The target was an MGMT family protein from Bacillota, possibly a single domain of it: MEPKNPSEPSFAQRVEEALLQVPPGRVVTYGGLALLAGRPRAARAVGMLMARNPYGELLPCHRVVSASGELSSRSFRQEQARRLRAEGVEVVDFHVDLSRYGWDGRSRS

The starting binder was this nanobody, numbered sequentially along its chain: QVQLQESGGGLVQAGGSLRLSCAASGTSDIVPNMGWYRQAPGKEREFVATIDRNGNANYADSVKGRFTISRDNAKNTVYLQMNSLKPEDTAVYYCAVLIRPNKLKVYWGQGTQVTVSS

Modelled complex:
Amino acid sequence: MEPKNPSEPSFAQRVEEALLQVPPGRVVTYGGLALLAGRPRAARAVGMLMARNPYGELLPCHRVVSASGELSSRSFRQEQARRLRAEGVEVVDFHVDLSRYGWDGRSRS
Amino acid sequence: QVQLQESGGGLVQAGGSLRLSCAASGTSDIVPNMGWYRQAPGKEREFVATIDRNGNANYADSVKGRFTISRDNAKNTVYLQMNSLKPEDTAVYYCAVLIRPNKLKVYWGQGTQVTVSS
């Protein structure tokens, strides 16, 4: 999405910036990322942005999971699980326990 | 314009070490994420390591424990310390940085050759 005012970040830019803040070892949901980016009902749009990620591993899309903690893309989920496990996240049957690993938008020191 | 200057490649015997550097210039902002990729002859480019602005690193399984990524935010420079090198590490190593002058974009270095002889 392009911004209506060129000096303001677009929704896509807000999603990207929020995702860059998710620390290793934590995950967010598509809906949580939409909320952080200022459009709380836009989880589907976040999913489309993540599917079209042109930045590779430099944007940590692997830290984004469904509302239930399920790894979302069948073609990506094995690689996603590998990356999350490398960060110390427990992944079981392509699910992550959001009570343990969910990130709520707060930095941790 | 954003420019990347890679250095530190070369020929080394198995078990040896090399340190790669990549300096990003043409931007005053701290680069959010930086990383290294590599491409061996006849193979696709593969992920090696990334580091965020706070120094949090992520590694490919094949290099974990042997390679260390680090960065100097004052110089917008990323480093890759490569220890216990194996012939399988032979590749062209590419620096990659994620920068937002107007829109988020990946910039790639020209690559530096690393050759590990047995």

All structures and binding effects described here were computed, and none was measured in an experiment.

The replacement G35S was predicted to be harmful. Gly35, in the binder's CDR1, had only grazed the target's Leu58, and with serine there the complex could not be modelled reliably. The position may have had little room for a side chain.

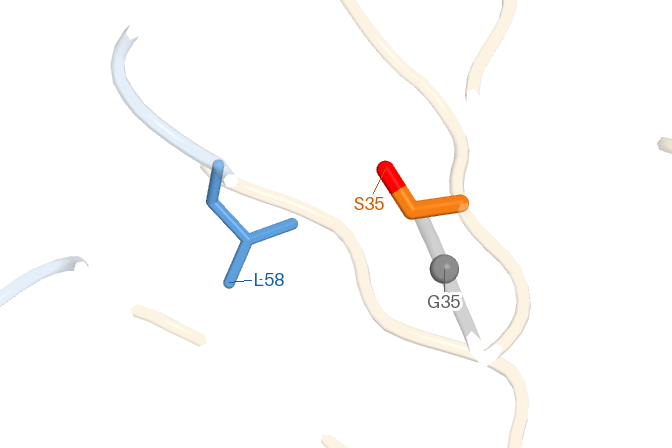
G35S beside target Leu58, with the old side chain in gray, the new one in orange and the target in blue. Here and below, any dashes link polar atoms that lie close in one sampled model; the description keeps to bonds found in a majority of the models.

G35S+N58V also reduced predicted binding. Asn58, in the binder's CDR2, had lightly touched target His62, Arg83, Ala86 and Glu87. The variant had no dependable binding mode, but neither did G35S alone, so valine's own effect remained unknown.

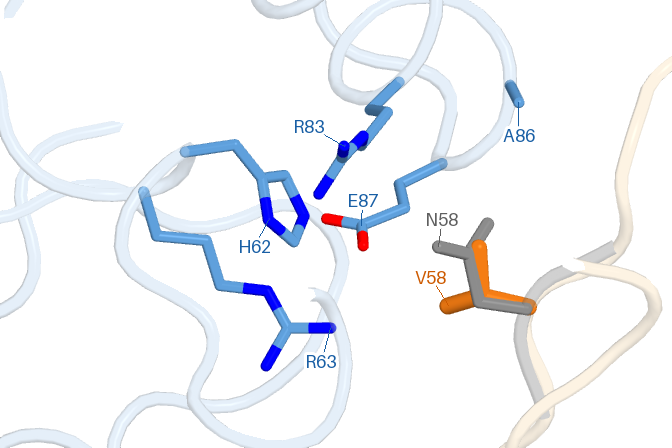
N58V, overlaid on the earlier design's pose, with target His62, Arg63, Arg83, Ala86 and Glu87.

G35F+D52N was predicted to be harmful. It added a bulky ring near target Leu58 and removed the charge of CDR2's Asp52, which had brushed target Pro24. The binder's placement became uncertain, plausibly through crowding at position 35, although the replacements were not separated.

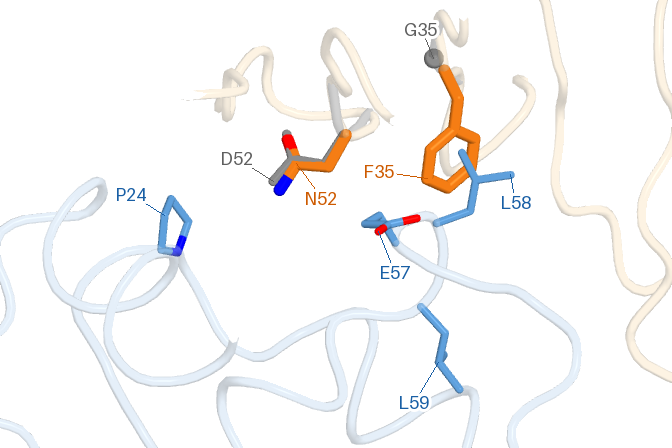
G35F+D52N, overlaid on the earlier design's pose, with target Pro24, Glu57, Leu58 and Leu59.

N58Y+L104T left predicted binding essentially unchanged. The binder's Tyr58 lay against target Arg83 and hydrogen-bonded to it. In CDR3, Thr104 kept leucine's contacts with target Glu16 and Tyr55, but traded a backbone hydrogen bond to Tyr55 for a hydrogen bond to Glu16. Binder Leu98 also reached target Leu20. Gains and losses may have cancelled, and the starting sequence remained the best design so far.

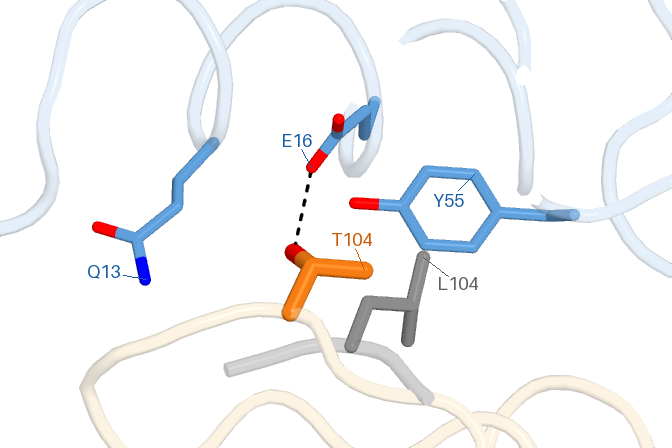
L104T with target Gln13, Glu16 and Tyr55.

With A57T+L98A, predicted binding was reduced. CDR2's Ala57 had made no lasting target contact, whereas CDR3's Leu98 had rested against target Tyr55 and Leu58. Shortening that leucine probably removed useful hydrophobic surface, but there was no trustworthy model of the complex to confirm it.

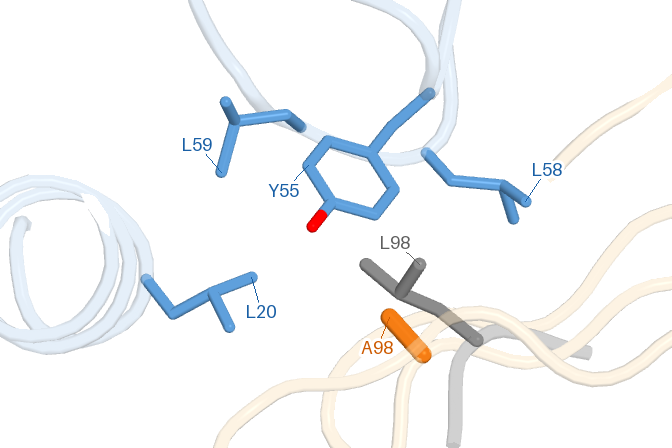
L98A with target Leu20, Tyr55, Leu58 and Leu59.

N56M+L98W was likewise predicted to be harmful. It changed CDR2's Asn56, which had leaned on target Pro24, and put a much larger side chain at binder position 98. The binding mode was again unresolved. Together with the alanine variant, this suggested that position 98 needed a particular size, though both results involved a second replacement.

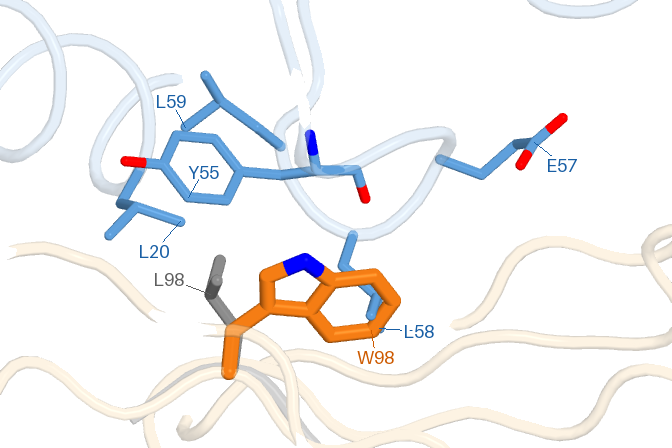
L98W, overlaid on the earlier design's pose, with target Leu20, Tyr55, Glu57, Leu58 and Leu59.

N58R+K103R improved predicted binding and became the best design so far. Longer than asparagine, the binder's Arg58 lay against target Glu57 and Arg83 and hydrogen-bonded to the Glu57 backbone, although it brought a positive charge close to that of Arg83. In CDR3, Arg103 settled against target Gln13, which lysine had only skimmed. Either replacement could have supplied the gain.

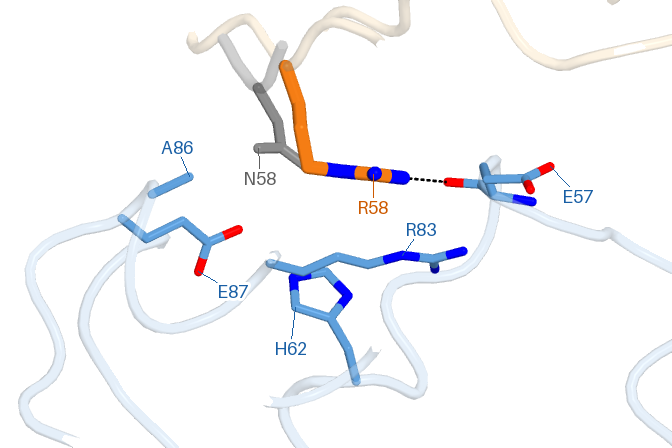
N58R with target Glu57, His62, Arg83, Ala86 and Glu87.

Made on that new design, R58P+R100F was predicted to be very harmful. It removed both the binder's Arg58 side chain and CDR3's Arg100, which had formed a salt bridge with target Glu17. No reliable complex emerged. Proline's short reach and restricted backbone, or phenylalanine's bulk and lack of charge, could have been responsible.

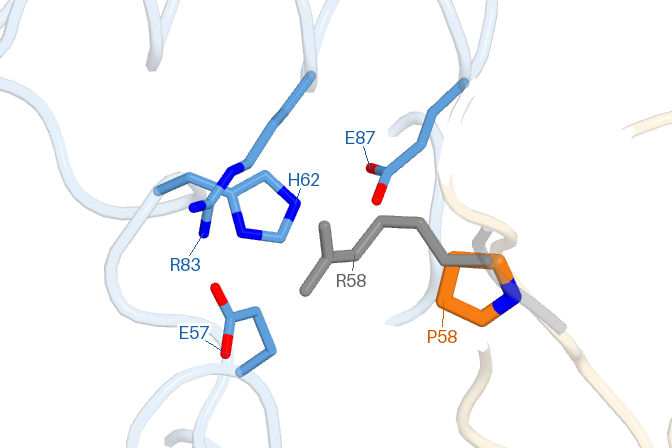
R58P with target Glu57, His62, Arg83 and Glu87.

L98S+V106L greatly reduced predicted binding. In the binder's CDR3, Leu98 and Val106 had jointly covered target Tyr55 and Leu58, with Leu98 also meeting Leu20. The variant could not be placed with confidence. A small polar serine probably suited this hydrophobic patch poorly, and the larger residue at 106 may have disturbed the fit further.

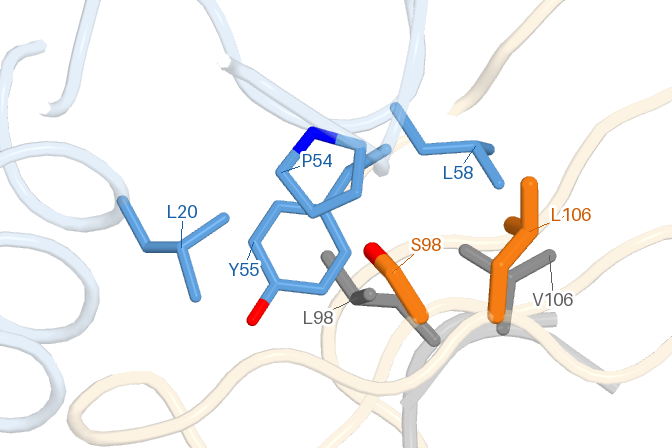
L98S+V106L, overlaid on the earlier design's pose, with target Leu20, Pro54, Tyr55 and Leu58.

R58M alone was predicted to be helpful and was carried forward. The binder's Met58 gave up arginine's hydrogen bond but fitted against target Glu57, His62 and Arg83. Nearby, binder Tyr59 gained a backbone hydrogen bond to target Arg82, and binder Asp61 came to rest against the same residue. Methionine probably kept the benefit of a long, flexible side chain while relieving repulsion from Arg83.

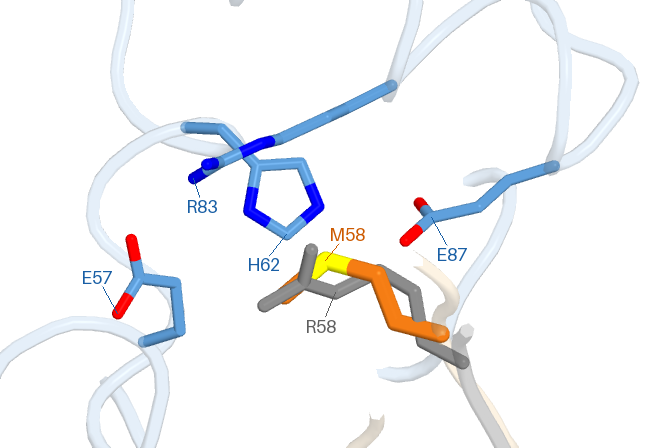
R58M with target Glu57, His62, Arg83 and Glu87.

Predicted binding was reduced by M58Y+L104W. Of methionine's target partners, Tyr58 retained only Arg83, and binder Asp61 lost its packing against target Arg82. The binder's Trp104 kept target Leu20 and Tyr55 and made a backbone hydrogen bond to the latter, but lost Glu16. The rigid rings may have followed the surface less closely than the aliphatic chains.

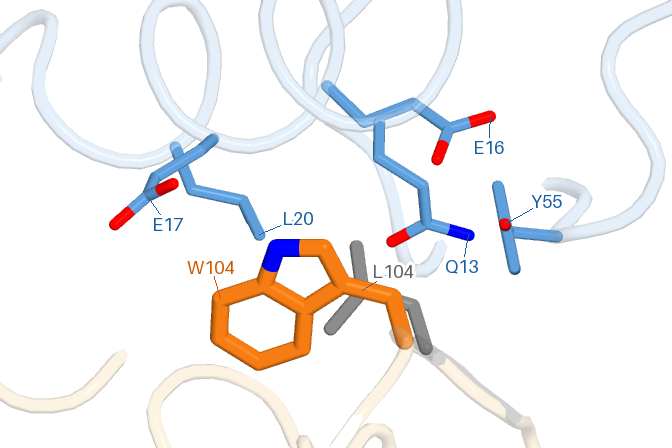
L104W with target Gln13, Glu16, Glu17, Leu20 and Tyr55.

P32Y greatly improved predicted binding and became the best design so far. Pro32, in the binder's CDR1, had had no consistent target partner, whereas tyrosine reached target Leu20, which binder Leu98 ceased to contact. Covering this hydrophobic helix residue with a broad ring probably helped. That exchange hardly explained so large a gain, and removing proline may also have relaxed the loop.

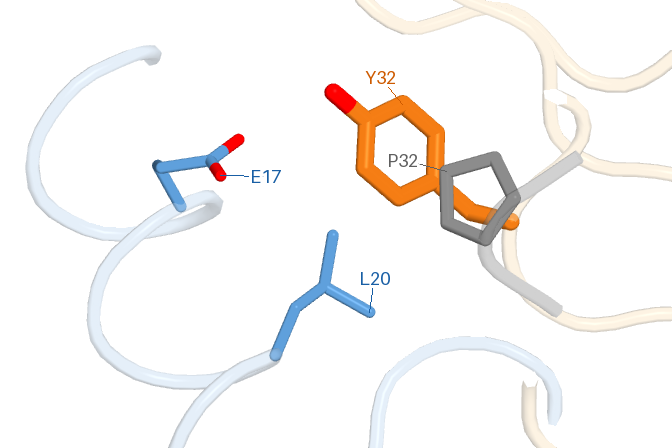
P32Y with target Glu17 and Leu20.

G35L was predicted to be very harmful. With leucine replacing the binder glycine beside target Leu58, no dependable arrangement of the two proteins was found. Serine, phenylalanine and leucine had now all appeared in poorer variants, pointing to a lack of space regardless of polarity.

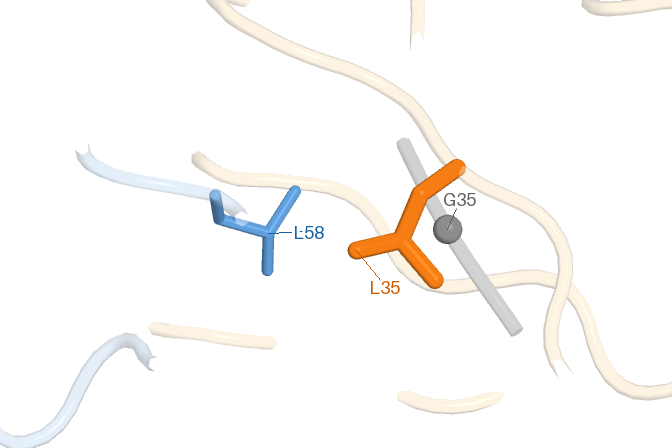
G35L with target Leu58.

R100Y+K105H reduced predicted binding. The binder's Tyr100 lay against target Glu17 but could not reproduce arginine's salt bridge, while His105, also in CDR3, lost lysine's faint contact with target Tyr55. Removing positive charge near an acidic surface was a plausible cause, though neither replacement was tested alone.

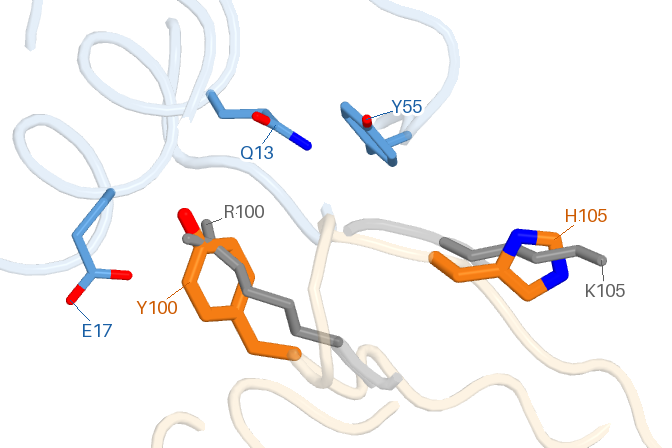
R100Y+K105H with target Gln13, Glu17 and Tyr55.

M58N+N102D was also predicted to be harmful. Restoring asparagine at binder position 58 exchanged contacts with target Glu57, His62 and Arg83 for a glancing one with Glu87. CDR3's Asp102 lost a light touch on target Gln13 and added negative charge near the target's glutamates. Either change might have outweighed a new contact between binder Tyr32 and target Glu17.

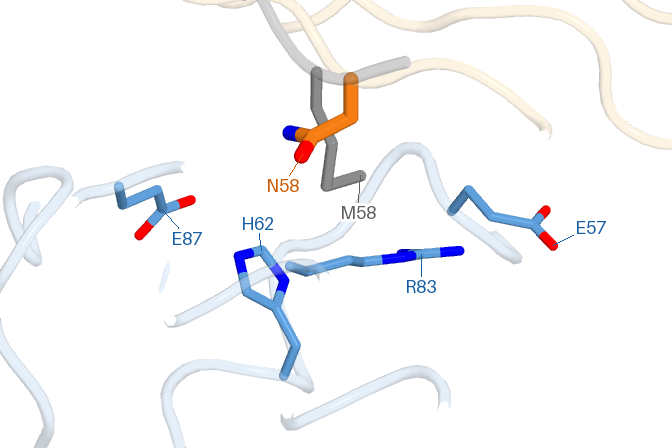
M58N with target Glu57, His62, Arg83 and Glu87.

N102G+L104G was predicted to be helpful and was kept. Where the binder's Asn102 had only brushed target Gln13, Gly102 used its backbone to hydrogen-bond to target Glu16 and Tyr55. Gly104 lost leucine's packing against target Glu16, Leu20 and Tyr55 but retained the backbone bond to Tyr55. Binder Pro101 now met target Glu17 and Leu20, and binder Leu98 regained Leu20, while Arg100 lost its salt bridge to the target. The glycines probably let CDR3 reshape and bring its main chain closer.

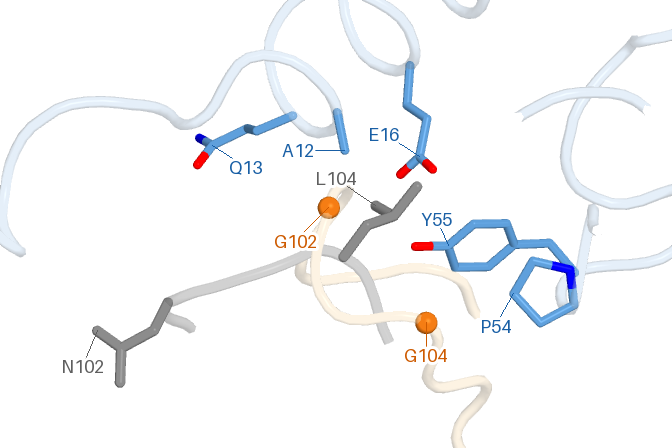
N102G+L104G, with the old binder overlaid on the new pose, beside target Ala12, Gln13, Glu16, Pro54 and Tyr55.

The best design overall carried P32Y+N58M+N102G+K103R+L104G, with a confidently modelled interface and greatly improved predicted binding over the start: QVQLQESGGGLVQAGGSLRLSCAASGTSDIVYNMGWYRQAPGKEREFVATIDRNGNAMYADSVKGRFTISRDNAKNTVYLQMNSLKPEDTAVYYCAVLIRPGRGKVYWGQGTQVTVSS

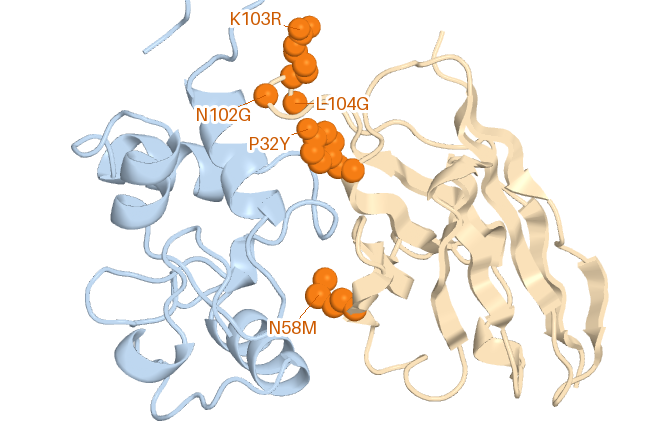
The final complex, with the target pale blue, the binder pale orange and side chains that differ from the start as orange spheres.

Taken together, the predictions favored a binder that covered the target's Leu20, Tyr55 and Leu58, using tyrosine at position 32, Pro101 and the aliphatic Leu98 and Val106. They also favored a long, flexible, uncharged methionine at binder position 58, against target Glu57 and Arg83. In CDR3 they preferred glycines at 102 and 104, tested as a pair, with the backbone of residues 102 to 104 hydrogen-bonding to target Tyr55.

Retained binder residues supplied the rest of the modelled interface. Asn33 and Tyr37 hydrogen-bonded to target Leu58 and Glu57 respectively, Phe47 and Thr50 lay against Glu57, Asn56 met Pro24, and Asp61 formed a salt bridge with Arg82. None was varied alone.

The predictions argued against adding a side chain at binder position 35. Less certainly, because the replacements came in pairs, they disfavored shrinking or enlarging Leu98, proline or a return to asparagine at 58, and aromatic residues at 100, even though the salt bridge from that position proved dispensable.